# Fitting a minibinder to a bacterial DUF433 domain-containing protein

This site posed a problem of mixed chemistry. On the target, a bacterial DUF433 domain-containing protein, glutamates lay among leucines, histidines and a tryptophan. A binder had to cover greasy surface without stranding the charges beside it.

The target sequence: MSTDKTKAKSWVQTSAGVCGGEPCIRNTRHTVSGLVEWKKLGLSDDRILEHHPDLTLADLEVAWAYYASHREDIERALQDLEDI

The starting 94-residue minibinder: QTLEELADEYKKVLEDKDYDRVEKAAKEALKLMKKQAKASPKKKKLYEMAKKALKKIEKAKKLLKKSKSSYAEYVADRLADRFEKYLVVFLELQ

Predicted structure:
């Protein structure tokens, strides 16, 4: 899986009324910011996948690529929850 | 009731979107986490993070009851999910 922006966009979706408008993996309700939270807590990809039986390693790789290219937006989403 | 059993209960009540029971289970989990938090600085930090998350769940629950909007439900769910993450990691650290 490359970090091609075209593939990342089709795999990561943002829709009003879905996941609060946050970017999520495919048609799942797993937000990129939510997966980043696991990573920031120190879980390995394997451990994250154990908690998400509907996700694959390819899904995590897409999430990490999206985070790398949209870091400020993802960090803002995490901060918004912290500011409630 | 063990912290592992409370974590299982928390997951079930969150799946049901029963935020009154989510808050109750989170409070019980925090009591046990507090007792175990002395085990390491990382466990203590997770306990403090979970404690803050519970305060935000309480706020989000009030907003959800007042507005009943899909966004308010999303926020409540997201904060409750964040608490679950802290609880899961806390248990994995032993």
């Amino acid at each position: 899986m490359s970090t091609d922006k075209t593939k990342a966009k089709s795999w990561v979706q943002t829709s009003a009324g879905v996941c609060g408008g946050e970017p999520c993996i495919r048609n799942t309700r797993h937000t990129v910011s939510g997966l980043v939270e696991w990573k920031k807590l120190g879980l390995s990809d394997d451990r994250i996948l154990e908690h998400h039986p509907d996700l694959t390693l390819a899904d995590l790789e897409v999430a990490w690529a999206y985070y790398a290219s949209h870091r400020e937006d993802i960090e803002r989403a995490l901060q918004d929850l912290e500011d409630i | 009731q063990t912290l592992e059993e409370l974590a299982d209960e928390y997951k079930k009540v969150l799946e049901d979107k029963d935020y009154d029971r989510v808050e109750k289970a989170a409070k019980e989990a925090l009591k046990l986490m507090k007792k175990q938090a002395k085990a390491s600085p990382k466990k203590k930090k997770l306990y403090e993070m979970a404690k803050k998350a519970l305060k935000k769940i309480e706020k989000a629950k009030k907003l959800l009851k007042k507005s009943k909007s899909s966004y308010a439900e999303y926020v409540a769910d997201r904060l409750a999910d964040r608490f679950e993450k802290y609880l899961v990691v806390f248990l994995e650290l032993q």

The binder's fourth helix supplied most of the starting interface, with help from K56 on its third. A script chose the mutations, and each trial was compared with the best design so far, the reference. All structures and binding effects here were inferred by computation, and none was measured.

## Trial 1: L79D/K85Q

L79D/K85Q was predicted to impair binding severely. On the binder's fourth helix, D79 lost leucine's contacts with target L81 and I84, while Q85 gave up the salt bridge to target E37. The binder also shifted, and either mutation could have been responsible.

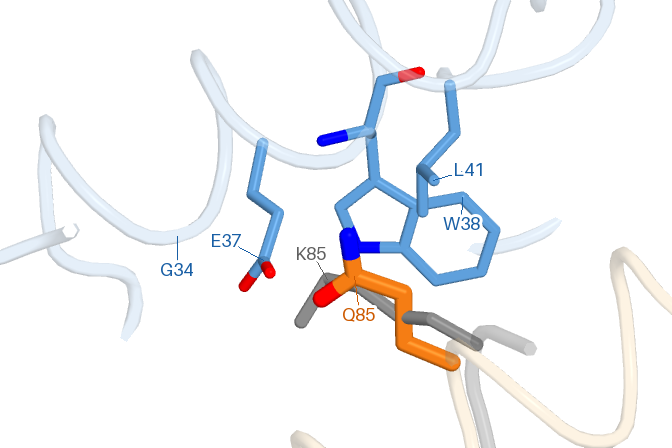
K85Q, with the old side chain gray, the new one orange, and target G34, E37, W38 and L41 blue. In every panel, a dashed line is a polar contact in that particular model; the text goes by what most predictions agree on, which may be fewer bonds.

## Trial 2: K42L/R82Y

With K42L/R82Y, predicted binding was greatly reduced. Binder position 42 made no lasting contact either way. Binder R82 had bridged target E37 and E82, whereas tyrosine hydrogen-bonded only to E37, suggesting that the positive charge mattered.

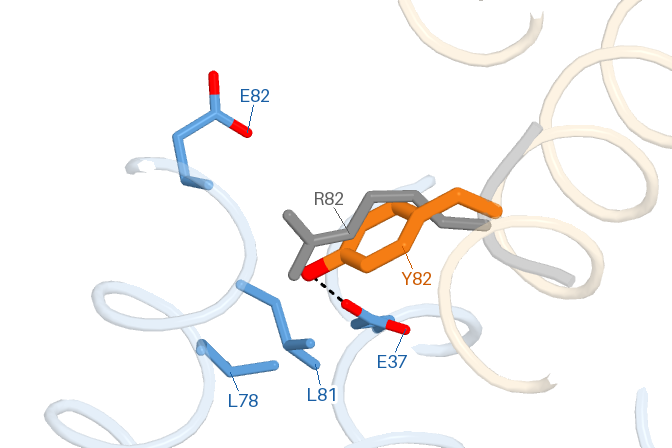
R82Y beside target E37, L78, L81 and E82.

## Trial 3: K59R/K85Y

The modelled interaction got weaker with K59R/K85Y. Binder R59 gained a hydrogen bond to the backbone of target I84, but binder Y85 lost the salt bridge to target E37 and the contact with L41.

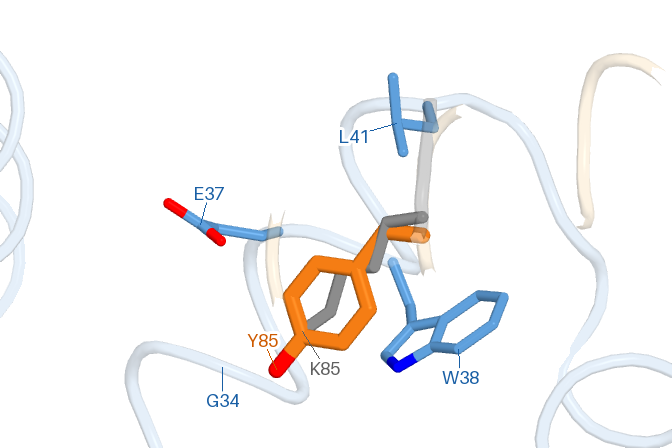
K85Y beside target G34, E37, W38 and L41.

## Trial 4: V75A/K85E

V75A/K85E sharply reduced predicted binding. Binder A75 only grazed target I84, where valine had nestled. Binder E85 placed a negative charge near target E37, plausibly turning attraction into repulsion.

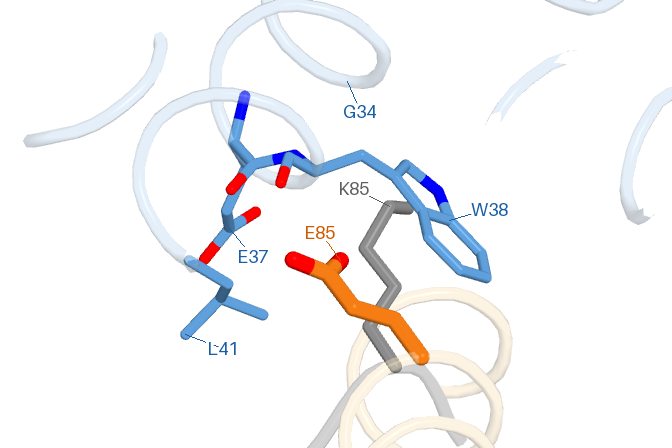
K85E near target G34, E37, W38 and L41.

## Trial 5: E84L/V88T

E84L/V88T was predicted to improve binding, and both mutations entered the reference. Binder T88 lay against target W38 and H51, as valine had, and binder position 84 had no stable contact before or after. These contacts left the gain unexplained.

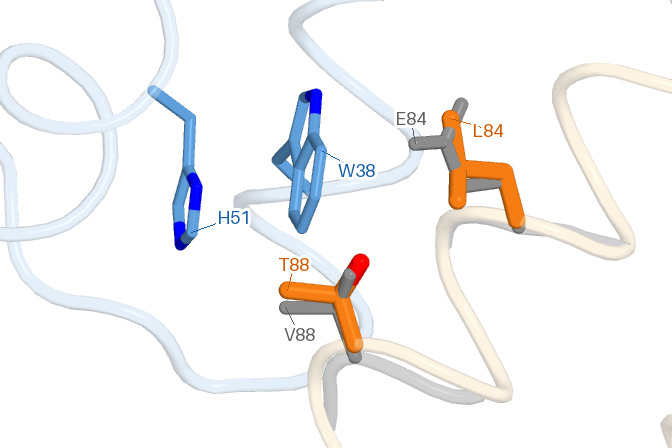
E84L/V88T with target W38 and H51.

## Trial 6: V75W/K85Y

After V75W/K85Y, the modelled interaction got much weaker. Binder W75 still met target I84, while binder Y85 kept target W38 but lost E37. Two bulky rings may have been hard to accommodate.

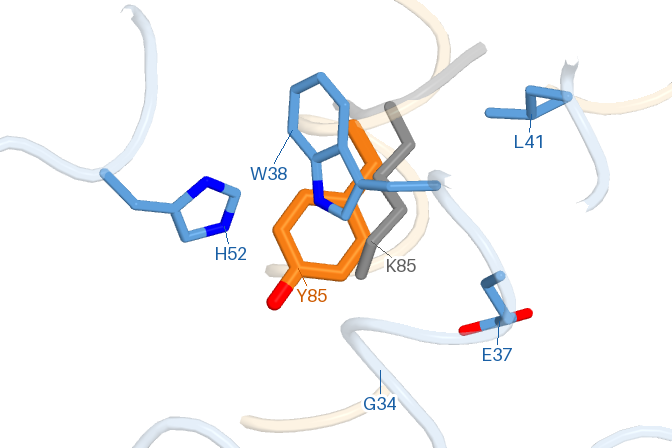
K85Y near target E37, W38, L41 and H52.

## Trial 7: K56M/K85L

K56M/K85L was predicted to impair binding. Methionine could not reproduce binder K56's hydrogen bonds to the backbone of target E82 and I84. Binder L85 touched target E37, W38 and L41, but formed no salt bridge.

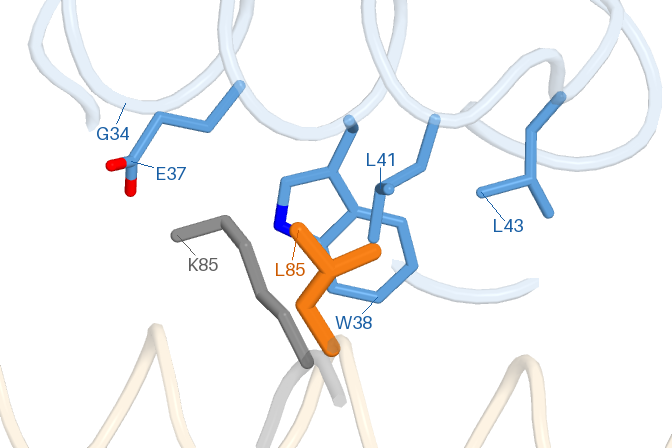
K85L beside target E37, W38, L41 and L43.

## Trial 8: L46M/K85A

Predicted binding was essentially unchanged by L46M/K85A, so the reference stood. Binder position 46 still only brushed target L41. Binder A85 kept target W38 and lost E37, perhaps offset by new interactions, including a hydrogen bond from binder D81 to target W38.

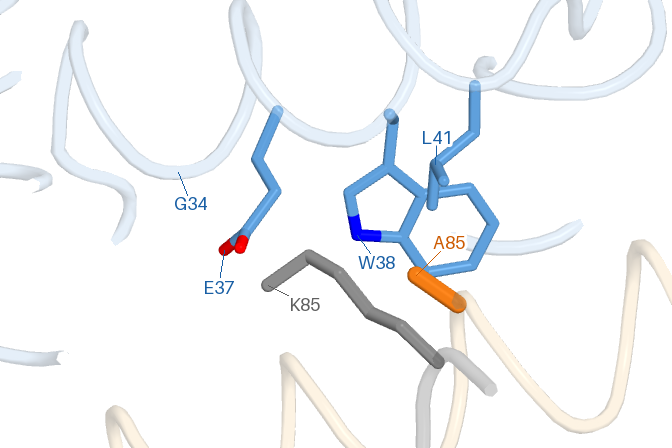
K85A beside target G34, E37, W38 and L41.

## Trial 9: K11S/K85A

With K11S/K85A, predicted binding was improved, and this design became the reference. Binder S11, on the first helix, scarcely reached target H51. Alanine again lost the salt bridge to target E37, while binder D81 both hydrogen-bonded to and rested against target W38. A small residue may have let the helix settle, but given trial 8, alanine alone could not be credited.

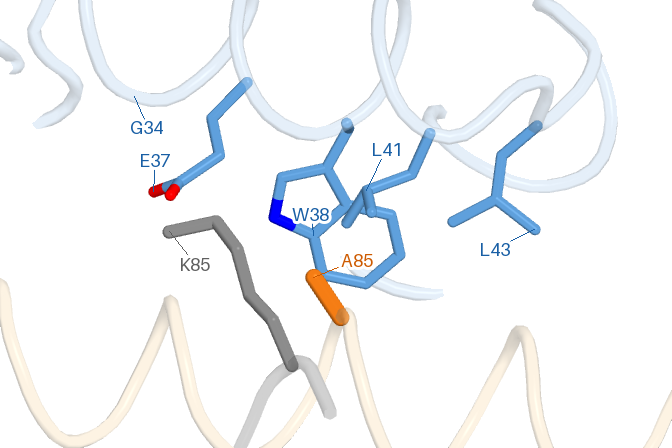
K85A near target E37, W38, L41 and L43.

## Trial 10: K52L/E92Q

K52L/E92Q left predicted binding about the same. Two salt bridges disappeared, from binder K52 to target E82 and from binder E92 to target R47. Glutamine hydrogen-bonded to that arginine instead, possibly compensating in part.

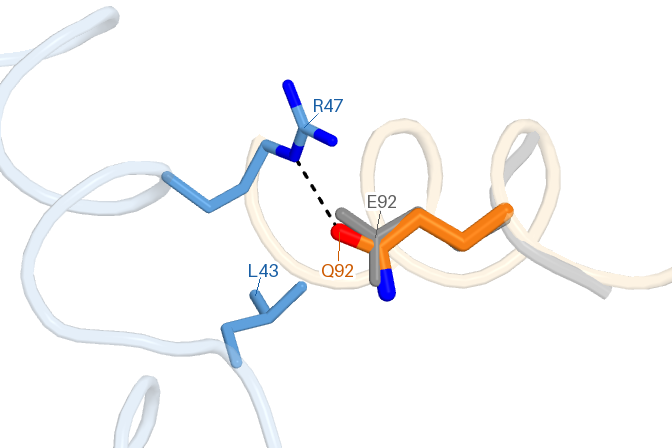
E92Q with target L43 and R47.

## Trial 11: K52Q/L79E

K52Q/L79E weakened the modelled interaction. Binder Q52 lost the bridge to target E82, a loss tolerated in trial 10. Suspicion therefore fell on binder E79, whose charged side chain hardly reached target L81, the old leucine's hydrophobic partner.

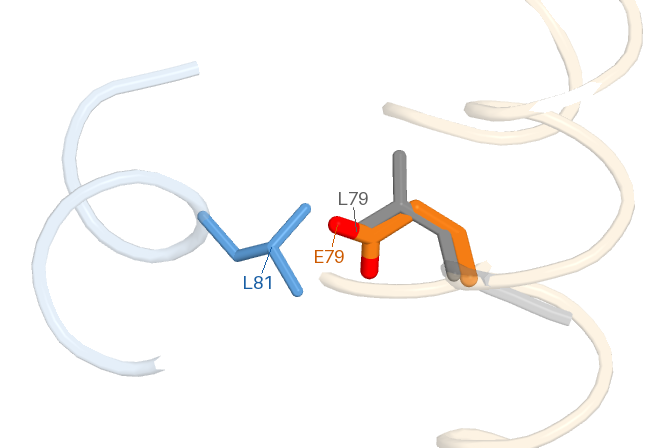
L79E beside target L81.

## Trial 12: L84Y/V89I

L84Y/V89I was predicted to impair binding greatly. In the current reference, binder L84 sat against target W38 and H51; tyrosine kept the first contact and hydrogen-bonded to the histidine. Binder I89 retained target L41 and L43. Added bulk may have disturbed binder D81, which lost its packing against target W38 and its hydrogen bond to H52.

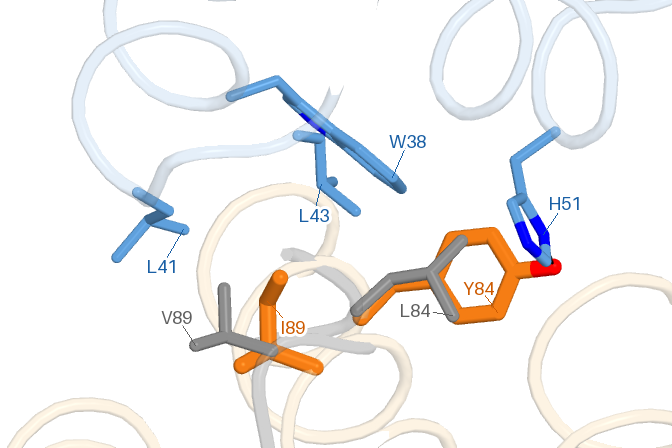
L84Y/V89I with target W38, L41, L43 and H51.

## Trial 13: E15Q/R78K

Predicted binding held steady with E15Q/R78K. Binder K78 exchanged arginine's salt bridge to target E37 for one to E22, and hydrogen-bonded to target T31 and S33. Either cation apparently suited this acidic neighbourhood. Binder Q15 settled against target P53.

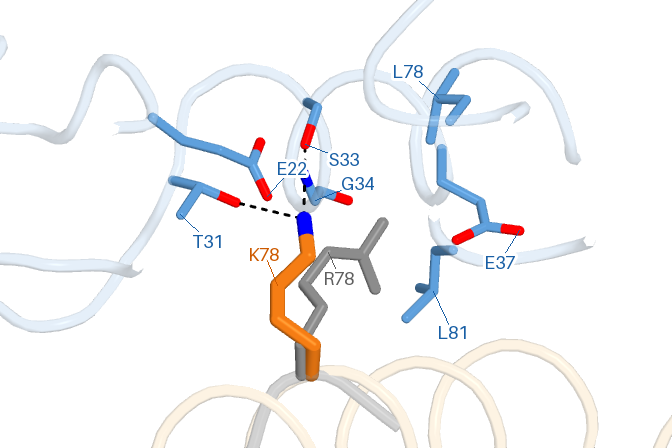
R78K among target E22, T31, S33, E37 and L81.

## Trial 14: Y71F/V75A

Y71F/V75A made little difference to predicted binding. Binder position 71 remained at the fringe of target I84, and binder A75 largely withdrew from that residue, suggesting that valine's contact was dispensable here.

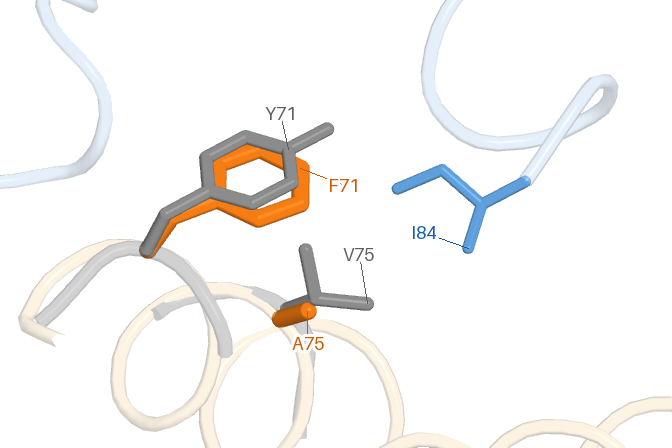
Y71F/V75A beside target I84.

## Trial 15: R78K/D81W

With R78K/D81W, the modelled interaction was about as strong as before. Binder K78 again paired with target E22. Binder W81 traded aspartate's hydrogen bonds to target W38 and H52 for packing against both and against H30, seemingly an even exchange.

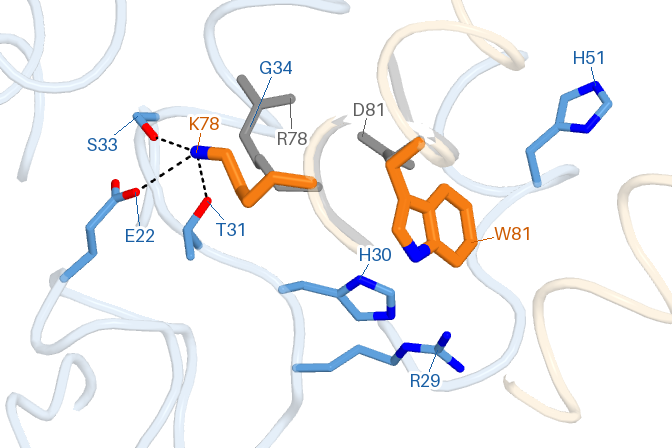
R78K/D81W near target E22, H30, T31 and S33.

## Trial 16: E15M/L84I

E15M/L84I left predicted binding effectively unchanged. Binder M15 lay against target P53 and D54, and its backbone hydrogen-bonded to target R29, without evident benefit. Binder I84 preserved leucine's contacts with target W38 and H51.

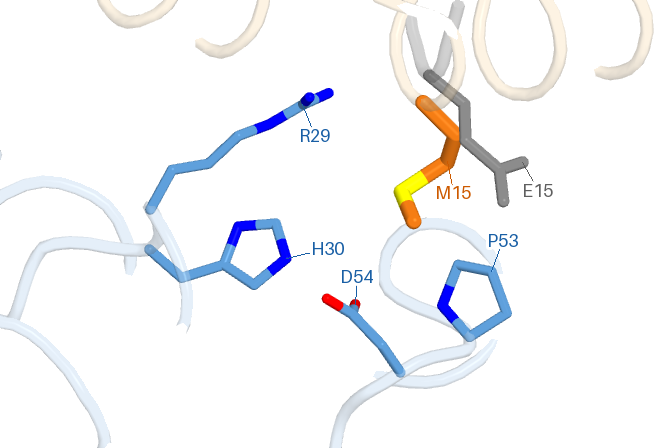
E15M beside target R29, H30, P53 and D54.

## Trial 17: L79F/L84I

Predicted binding stayed level with L79F/L84I. Binder F79 kept target L81 and also reached target I84, while the binder's own I84 covered target W38 and H51. Both mutations preserved hydrophobic character, which may explain the tolerance.

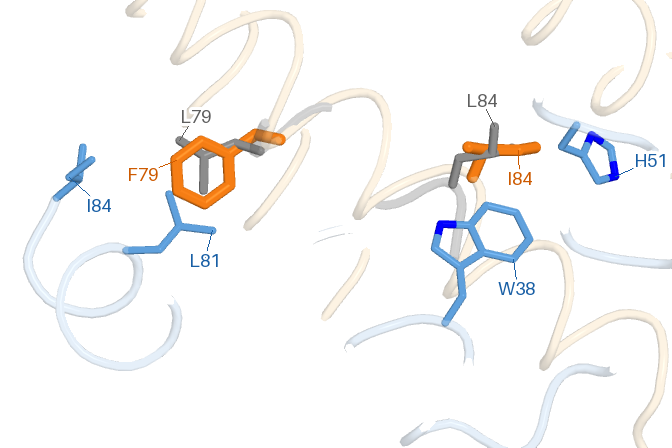
L79F/L84I with target W38, H51, L81 and I84.

## Trial 18: L79A/D81F

L79A/D81F had no clear effect on predicted binding. Binder A79 lost contact with target L81, while binder F81 spread across target R29, H30 and H52. The new aromatic packing may have balanced the loss.

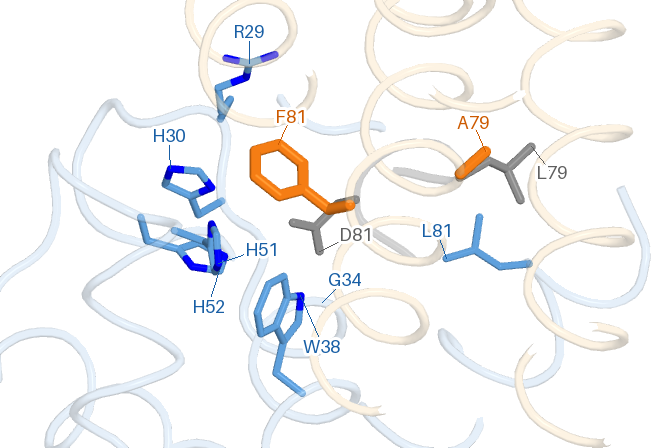
L79A/D81F among target R29, H30, W38, H52 and L81.

## Trial 19: R78F/R82G

R78F/R82G reduced predicted binding. Binder F78 lay along target S33, G34, E37, L78 and L81, but binder G82 made no lasting contact. The salt bridges from both arginines vanished, and packing apparently could not replace them.

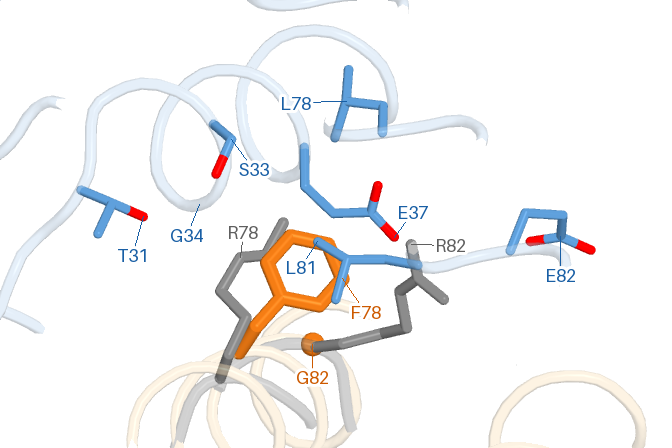
R78F/R82G near target S33, E37, L78, L81 and E82.

## What this target wants from a binder

The overall best design came from trial 9 and carried K11S/E84L/K85A/V88T. Its predicted binding was greatly improved over the start, and its interface was modelled with confidence.

Its sequence: QTLEELADEYSKVLEDKDYDRVEKAAKEALKLMKKQAKASPKKKKLYEMAKKALKKIEKAKKLLKKSKSSYAEYVADRLADRFLAYLTVFLELQ

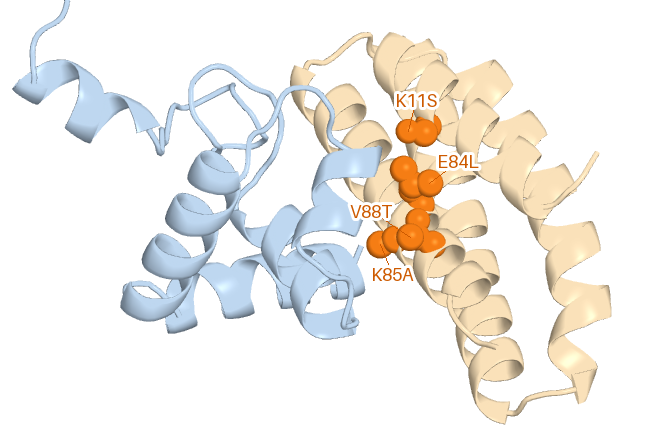
The whole final complex, with the target pale blue, the binder pale orange, and side chains differing from the start as orange spheres.

The predictions favored a helix offering two kinds of chemistry. Facing the target's glutamates, they favored positive charge: arginine at binder position 82, bridging target E37 and E82, and arginine or lysine at binder position 78. Alongside, binder Y74 covered target C19, G20 and E22, though it was never varied, and binder K56 hydrogen-bonded to the target backbone.

Around target W38, L41, L43 and H51, they favored modest side chains on the binder: leucine or isoleucine at 84, alanine at 85, threonine at 88 and valine at 89. Binder position 79 accepted nonpolar residues of several sizes, and 81 accepted aspartate or an aromatic ring.

The predictions argued against acids at binder positions 79 and 85, tyrosine at 85, enlarging 84 and 89 together, and removing the charge at 82. Because every trial changed two residues, these preferences remained inferences from paired mutations.